The binder covers a mixed surface on heat-shock protein Hsp90 from Bacillota: a nonpolar patch formed by helices, cysteine-bearing loops beside it, and several acidic side chains. The target sequence may represent just one domain of the protein.

Target sequence: MDKKAILEEVKKLIAAGSVCPEAKKAGEDYLASIGTAEEKKAAEALIKELKEDVTSIDGLIAFASSPDGEKAFGKDTAEAVRKQAEEAKAKGEKICICEACRAAAVLLENQDLLLKL

Starting design, a 72-residue minibinder: SMSIEELLEKDIKLAKEKMKGNEELIEMVIKVAKRFGETGLSEKTIQKYLKAYYGMLLQKHKEIEAARRLNN

Predicted starting complex, target first:
Amino acid sequence: MDKKAILEEVKKLIAAGSVCPEAKKAGEDYLASIGTAEEKKAAEALIKELKEDVTSIDGLIAFASSPDGEKAFGKDTAEAVRKQAEEAKAKGEKICICEACRAAAVLLENQDLLLKL
Amino acid sequence: SMSIEELLEKDIKLAKEKMKGNEELIEMVIKVAKRFGETGLSEKTIQKYLKAYYGMLLQKHKEIEAARRLNN
């Protein structure tokens, strides 16, 4: 993956309907910082925010199976969420399949390239 | 930071936009968002797990729309 592909992935993160406001702002700040002395610091801030916001597939299964998950989703919905997450895990997914988490996972897998600049 | 109410309203607005034509899915998002708001969970926890559910229903919306095109 190269710098151009990373920039496109940051744009995907920002445009994702499920992105949290903090991750969106961090992504926007990073894009605005490109070519400036602040770029590395903005990349570090983006990576930190993504690590906090990503939903692991194991975390989703655990939440959907917990009392808090049953309260939040309702019993039937929690079971549906757990089953879908278990199917995704069986296919090898490590992260929630939502658009924001997908983009975040790609960026985190390539964080060394983000920081190298 | 954004209040829990503001986060839930954002997700509901997005569901209405992105799932237009599938009002049952939109109602499912609204129901679950309301339940999340009543749990006392942190903003971060709500964001993490409500977005997972939203993504699941958005995928169902896309599948329904694809099926409609094949049947027409």
């Amino acid at each position: 993956m190269d710098k151009k592909a990373i920039l496109e992935e940051v744009k995907k993160l920002i445009a994702a309907g499920s992105v949290c406001p903090e991750a969106k702002k961090a992504g926007e700040d990073y894009l605005a910082s490109i070519g400036t002395a602040e770029e590395k610091k903005a990349a570090e801030a983006l990576i930190k925010e993504l690590k906090e916001d990503v939903t692991s597939i194991d975390g989703l299964i655990a939440f959907a199976s917990s009392p808090d998950g049953e309260k939040a989703f309702g019993k039937d919905t929690a079971e549906a969420v757990r089953k879908q997450a278990e199917e995704a895990k069986a296919k090898g997914e490590k992260i929630c399949i939502c658009e924001a988490c997908r983009a975040a996972a790609v960026l985190l897998e390539n964080q060394d390239l983000l920081l190298k600049l | 930071s954004m209040s829990i109410e503001e986060l839930l309203e954002k997700d509901i607005k997005l569901a209405k936009e992105k799932m237009k034509g599938n009002e049952e899915l939109i109602e499912m998002v609204i129901k679950v968002a309301k339940r999340f708001g009543e749990t006392g969970l942190s903003e971060k926890t709500i964001q993490k797990y409500l977005k997972a559910y939203y993504g699941m229903l958005l995928q169902k919306h896309k599948e329904i729309e694809a099926a409609r095109r094949l049947n027409n």

All structures and binding changes here are computed predictions, not experimental observations. Each trial mutates the best binder so far, called the incumbent, and is compared with it.

## Trial 1: Position 36

Does Phe36→Leu weaken binding?

Prediction: Yes, it is expected to, and the starting design remains the incumbent. In binder helix 2, Phe36 rests against target Phe63, Ala72 and Phe73, whereas leucine reaches only Phe73. Nearby, binder Thr39 and Leu41 lose touch with target Lys71 and Asp68, respectively. The smaller side chain probably fills this aromatic patch less well.

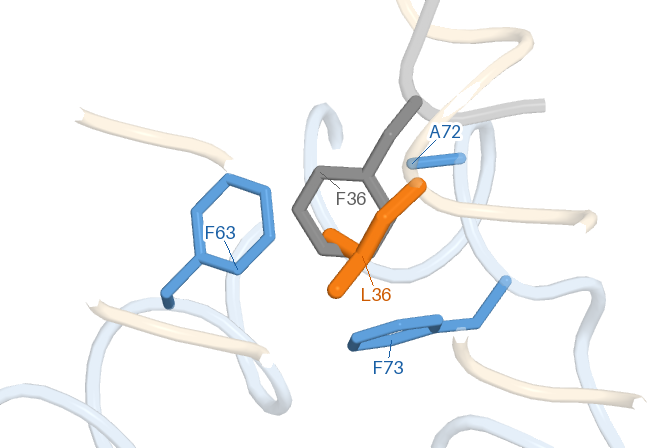
Phe36→Leu, with the old side chain gray, the new one orange, and target Phe63, Ala72 and Phe73 blue. Each close-up shows one of several predicted models, with close polar atoms joined by dashes; a bond that most other predictions lack is treated as absent in the text.

## Trial 2: Positions 48 and 51

Should I prioritize Lys48→Arg with Lys51→Ser when choosing which binders to make?

Prediction: Yes, modelled binding rises, and both helix 3 mutations are carried forward. Arg48 stays against target Thr55 and trades a hydrogen bond with it for bonds to the backbone of target Glu52 and Val54. Ser51 only grazes target Ser18, giving up lysine's contacts with target Asp53, Cys98 and Cys101. Binder Lys62 also gains a salt bridge to target Glu99. Neither mutation can be credited alone.

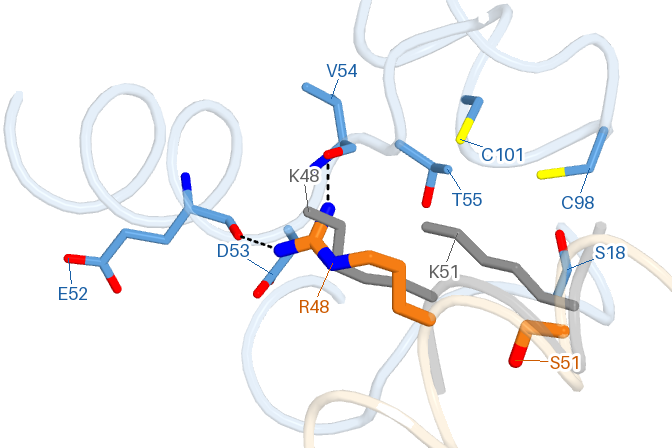
Lys48→Arg and Lys51→Ser with target Ser18, Glu52, Asp53, Val54 and Thr55.

## Trial 3: Positions 36 and 47

Consider Phe36→Arg with Gln47→Met. Does the pair raise, lower or preserve binding?

Prediction: It lowers computed binding sharply, and the incumbent stays. Beforehand, binder Phe36 sits in the aromatic patch and Gln47, in helix 3, lies against target Cys20. The variant cannot be placed reliably on the target, so its contacts are unknown. A charge among nonpolar rings is a plausible cause, but Met47 may contribute.

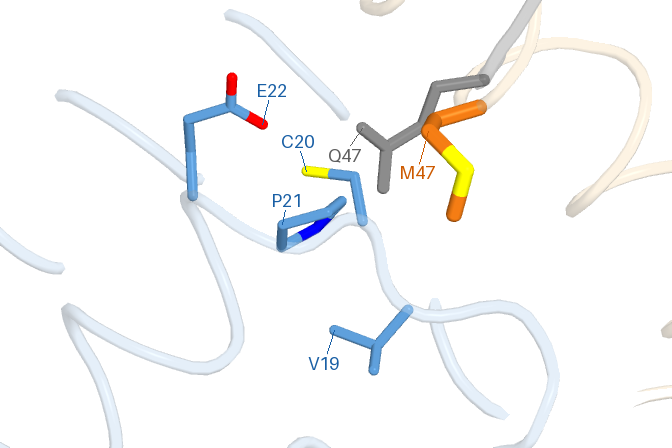
Gln47→Met with target Val19, Cys20, Pro21 and Glu22.

## Trial 4: Position 36

Would you expect Phe36→Leu to destabilise the complex now that the binder carries Arg48 and Ser51?

Prediction: Yes, the complex is likely destabilised, and the mutation is dropped. Leucine again keeps target Phe73 but loses Phe63 and Ala72. The binder shifts on the target, and new contacts, including a salt bridge from its Arg48 to target Glu49, apparently fail to make up for the missing ring.

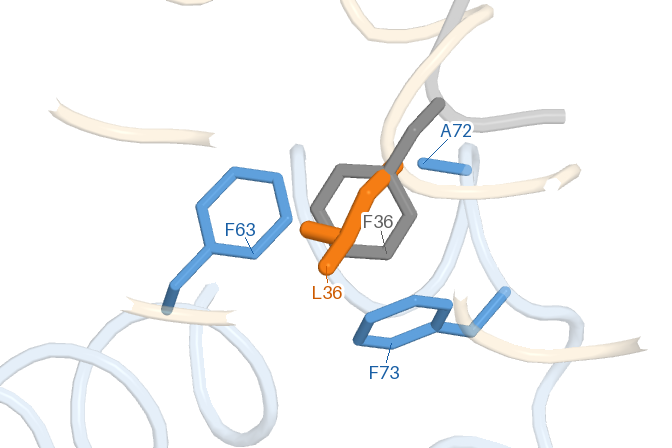
Phe36→Leu with target Phe63, Ala72 and Phe73.

## Trial 5: Position 11

What happens to binding in the Asp11→Phe variant?

Prediction: It likely goes up, and this variant becomes the incumbent. Asp11, in helix 1, has no lasting contact with the target, while phenylalanine lies against target Ser18. Binder Gln47 gains a hydrogen bond to that serine's backbone, and binder Ala52 and Leu58 meet target Leu60 and Glu99, respectively. The ring may cover the target loop and help helix 3 settle.

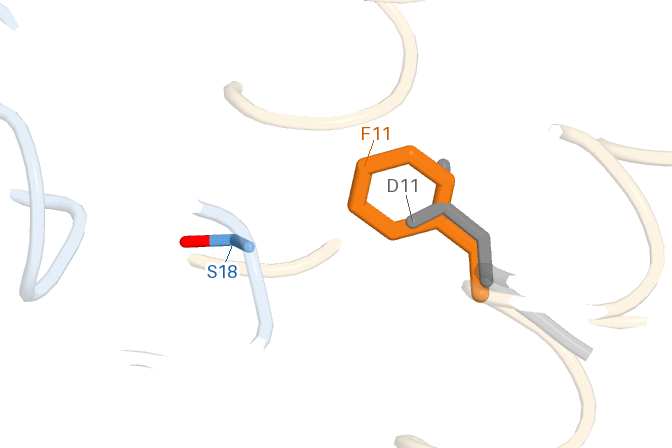
Asp11→Phe with target Ser18.

## Trial 6: Positions 14 and 58

In your view, is Leu14→Thr with Leu58→His a gain or a loss for binding?

Prediction: Seemingly neither, so the incumbent stands. In helix 1, Thr14 keeps leucine's contact with target Gly17 and adds a hydrogen bond to its backbone. In helix 3, His58 merely brushes target Glu99, where leucine sat closer. The effects may cancel, or both may be small.

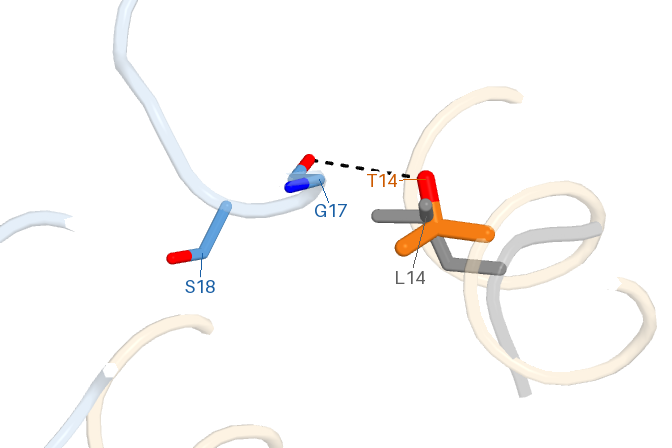
Leu14→Thr with target Gly17 and Ser18.

## Trial 7: Positions 11 and 56

Does Phe11→Asp with Met56→Phe weaken binding?

Prediction: Yes, modelled binding falls steeply, and neither is kept. Restoring aspartate removes the contact with target Ser18. In helix 3, Met56 touches target Val81 and Gln84, but the rigid Phe56 retains only Gln84. Binder Tyr54 and Gln59 also lose contacts. Trial 5 suggests that the reversal at position 11 explains some of the loss, while the share due to Phe56 is unknown.

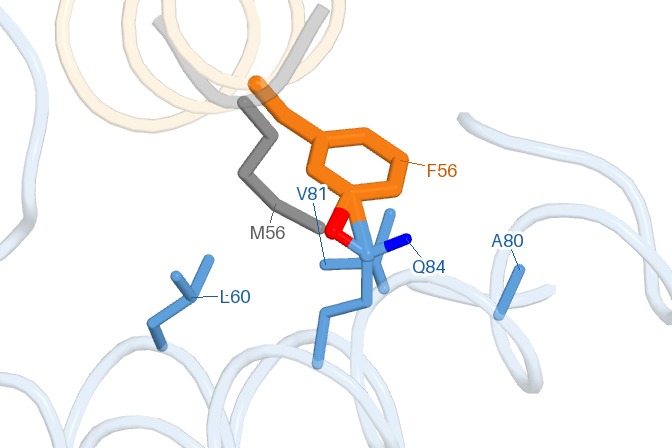
Met56→Phe with target Leu60, Ala80, Val81 and Gln84.

## Trial 8: Positions 48 and 58

Should I prioritize a binder carrying Arg48→Tyr and Leu58→Ala?

Prediction: No, computed binding falls, so keep the incumbent. Tyr48 still bonds to the backbone of target Glu52 and contacts target Asp53 and Thr55, but arginine's bond to target Val54 disappears. Ala58 no longer reaches target Glu99. Either loss could matter, and this trial cannot separate them.

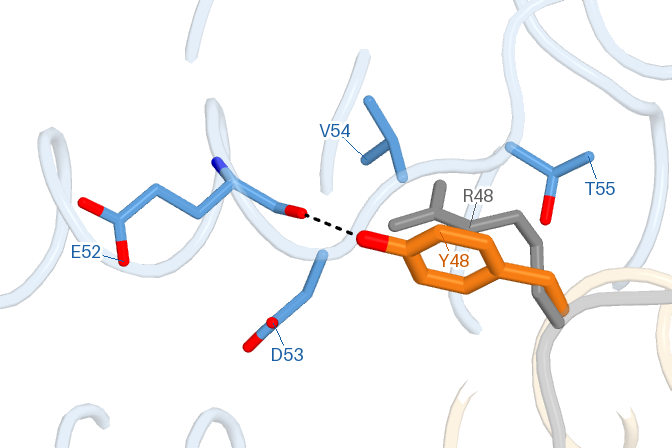
Arg48→Tyr with target Glu52, Asp53, Val54 and Thr55.

## Trial 9: Position 35

Consider Arg35→Tyr. Does it raise, lower or preserve binding?

Prediction: It lowers expected binding, and arginine stays. From helix 2, Arg35 lies along target Ala72 and Phe73 and hydrogen-bonds to the backbone of target Lys71. Tyrosine keeps the packing and adds target Gly74, but loses the bond. A flexible, positive side chain probably suits the exposed carbonyls at the end of this target helix better than a ring does.

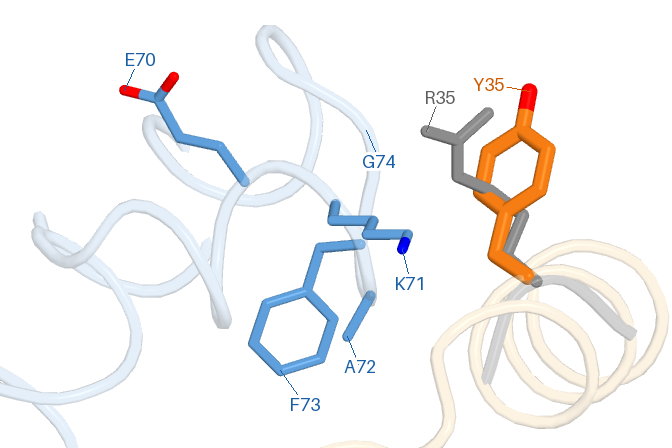
Arg35→Tyr with target Lys71, Ala72, Phe73 and Gly74.

## Trial 10: Positions 2 and 43

Would you expect Met2→Glu with Glu43→Arg to destabilise the complex?

Prediction: No, the complex is likely stabilised, and both mutations join the incumbent. Neither old residue holds a steady contact going into this trial. Glu2, in a loop, now touches target Pro21, and Arg43, in helix 3, forms a salt bridge with target Glu22. Binder Lys44 also gains bridges to target Glu49 and Asp53. Reversing the charge at position 43 plausibly suits this acidic surface, although its effect is not isolated.

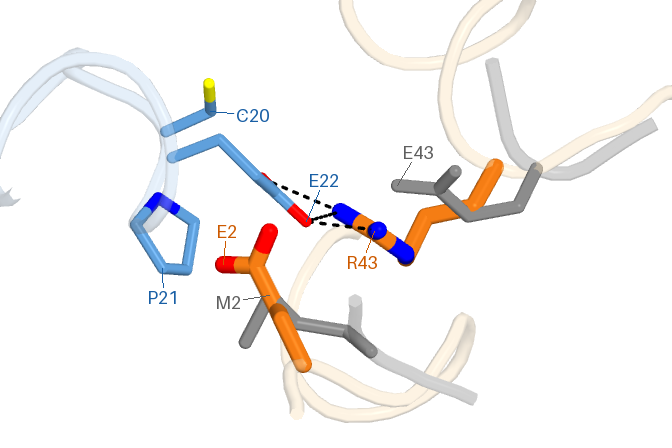
Met2→Glu and Glu43→Arg with target Cys20, Pro21 and Glu22.

## Trial 11: Positions 18 and 48

What happens to binding with Lys18→Glu and Arg48→Lys?

Prediction: It likely stays put, and the incumbent is retained. In helix 1, Glu18 loses lysine's faint contact with target Glu99. Lys48 lies along target Asp53, Val54 and Thr55 without arginine's bond to the backbone of target Glu52. That bond seems dispensable, unless Glu18 offsets its loss.

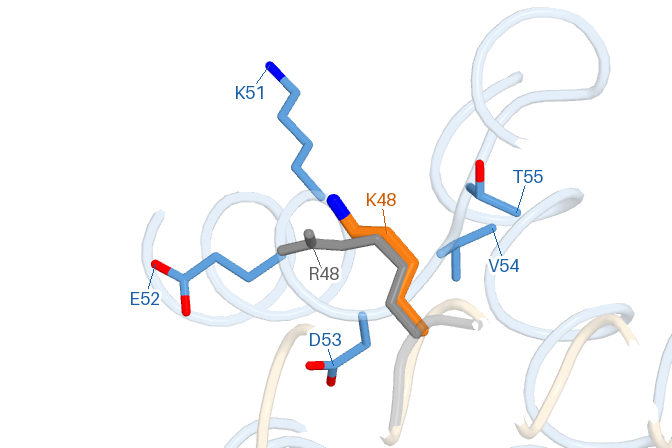
Arg48→Lys with target Glu52, Asp53, Val54 and Thr55.

## Trial 12: Positions 32 and 52

Would you call Val32→Met with Ala52→Tyr a gain or a loss for binding?

Prediction: Seemingly a loss, so both are set aside. Met32, in helix 2, keeps target Phe73 and adds Thr77. Tyr52, in helix 3, keeps target Leu60, reaches Val81 and hydrogen-bonds to Gln84. Meanwhile, binder Tyr53 loses its hold on target Val81. The added contacts do not explain the decline, though a bulky residue 52 may crowd its neighbour.

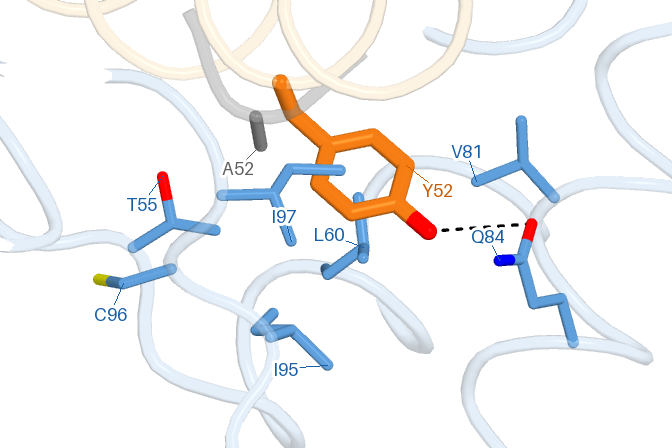
Ala52→Tyr with target Leu60, Val81 and Gln84.

## Trial 13: Positions 49 and 52

Does Tyr49→Phe with Ala52→Leu weaken binding?

Prediction: Yes, modelled binding weakens, and the incumbent holds. In helix 3, Phe49 meets target Thr55, Leu60 and Phe63 just as tyrosine does. Leu52 keeps alanine's contact with target Leu60 and adds Thr55 and Cys96. The contacts offer no clear cause; extra bulk or the missing hydroxyl could be responsible.

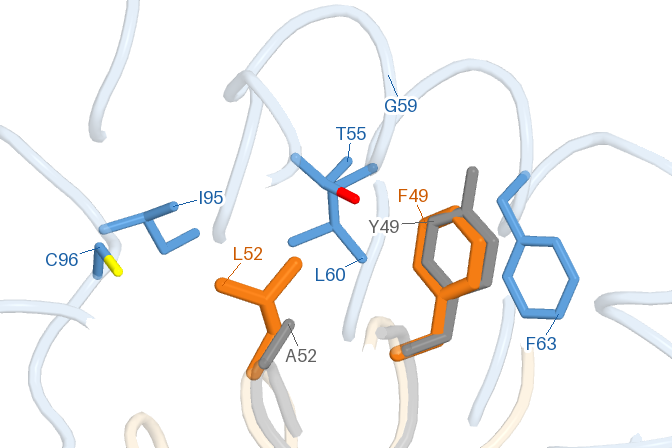
Tyr49→Phe and Ala52→Leu with target Thr55, Leu60, Phe63 and Cys96.

## Trial 14: Positions 35 and 55

Should I prioritize making the variant with Arg35→Gln and Gly55→Gln?

Prediction: No, expected binding falls, and neither is carried forward. Arg35 bonds to the backbone of target Glu70, Lys71 and Ala72. Gln35 bonds to that of target Ala72 and Phe73 but lacks arginine's packing and charge. In helix 3, Gln55 presses against target Ile97 and Cys98, which glycine only skims, while binder Tyr54 loses target Cys98. A cost for removing arginine would agree with trial 9, though Gln55 may contribute.

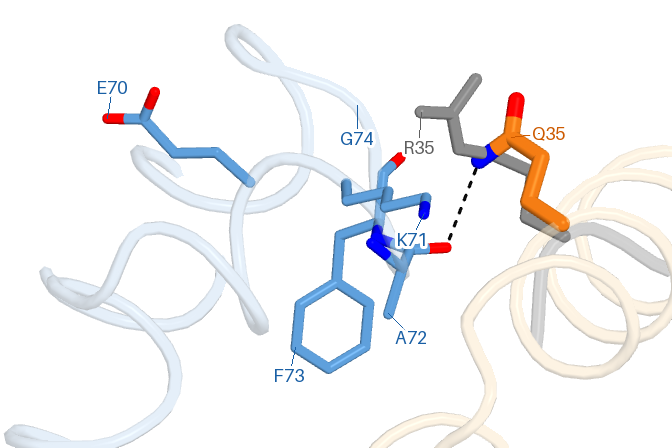
Arg35→Gln with target Glu70, Lys71, Ala72 and Phe73.

## Trial 15: Positions 2 and 52

Consider Glu2→Leu with Ala52→Gly. Is binding raised, lowered or preserved?

Prediction: Computed binding is greatly lowered, and the incumbent stays. Leu2 touches target Pro21 as glutamate does, but Gly52 loses target Leu60 and scarcely reaches Cys96. Binder Tyr54 also parts from target Cys98. Glycine removes a methyl group and tends to loosen helices, making it the likelier cause, although it is not tested alone.

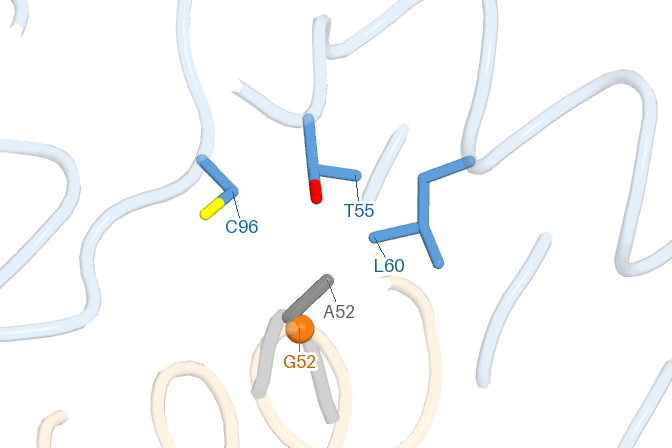
Ala52→Gly with target Thr55, Leu60 and Cys96.

## Trial 16: Position 36

Would you expect Phe36→Leu to destabilise the present incumbent's complex?

Prediction: Yes, it is likely much less stable, so Phe36 remains. This time leucine keeps target Phe63 and Ala72 but loses Phe73. As in trial 1, contacts with target Lys71 and Asp68 slip too. In each background tried, leucine seems unable to span the patch that phenylalanine covers.

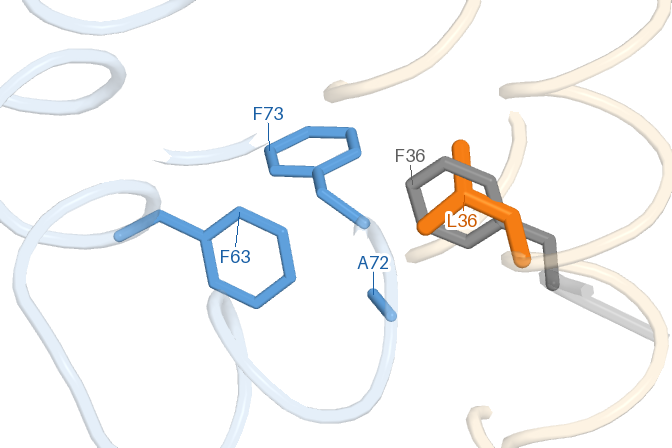
Phe36→Leu with target Phe63, Ala72 and Phe73.

## Trial 17: Position 55

What happens to binding in the Gly55→Ser variant?

Prediction: It likely stays about the same, and glycine is kept. Serine turns a glancing contact with target Cys98 into a closer one, while binder Tyr54 loses that partner and binder Met56 gains target Ala85. The exchange may be roughly even.

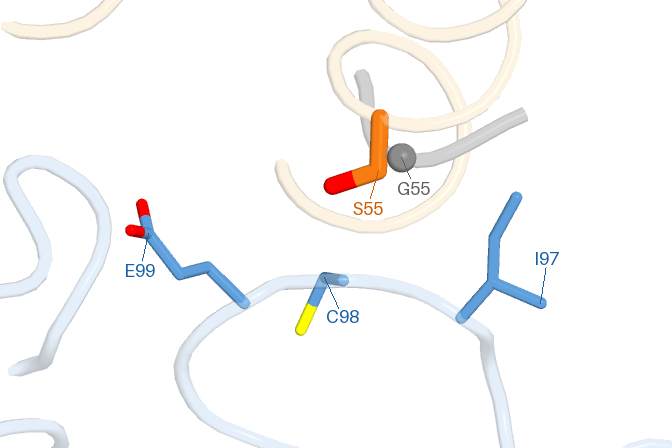
Gly55→Ser with target Ile97, Cys98 and Glu99.

## What the target wants

The best design is the incumbent from trial 10, carrying Met2→Glu, Asp11→Phe, Glu43→Arg, Lys48→Arg and Lys51→Ser. It is predicted to bind far better than the starting design, and its interface is modelled with confidence.

Final sequence: SESIEELLEKFIKLAKEKMKGNEELIEMVIKVAKRFGETGLSRKTIQRYLSAYYGMLLQKHKEIEAARRLNN

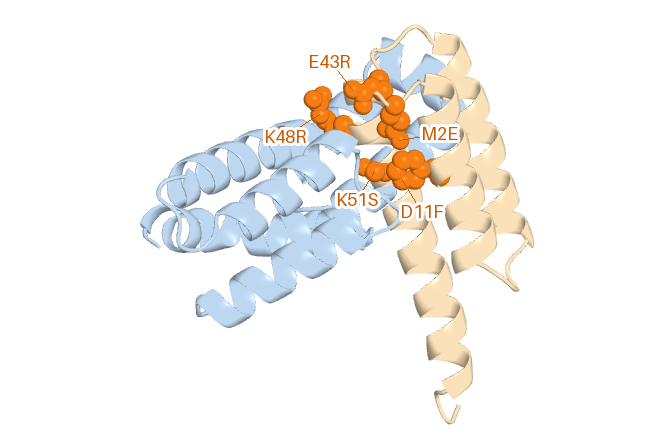
The final complex, with the target pale blue, the binder pale orange and side chains that differ from the start as orange spheres.

In binder helix 2, the predictions favor Phe36 spanning target Phe63, Ala72 and Phe73, with Arg35 bonding to the adjacent target backbone. In helix 1, they favor phenylalanine over aspartate at position 11, against target Ser18. Single mutations support each of these choices.

The evidence for helix 3 comes mostly from paired mutations and is less certain. It favors positive side chains at binder positions 43 and 48, near target Glu22 and Glu52, with either arginine or lysine apparently serving at 48. It also favors a small alanine at 52 against target Leu60 and a flexible methionine at 56 against target Val81. Binder Lys44 supplies salt bridges, and Tyr49 and Tyr53 cover nonpolar surface, though none is tested alone.

The predictions argue against leucine at binder position 36 and tyrosine at 35. More tentatively, they discourage a charge at 36, glutamine at 35, phenylalanine at 56, and either glycine or a bulky side chain at 52, even when that bulk adds contacts.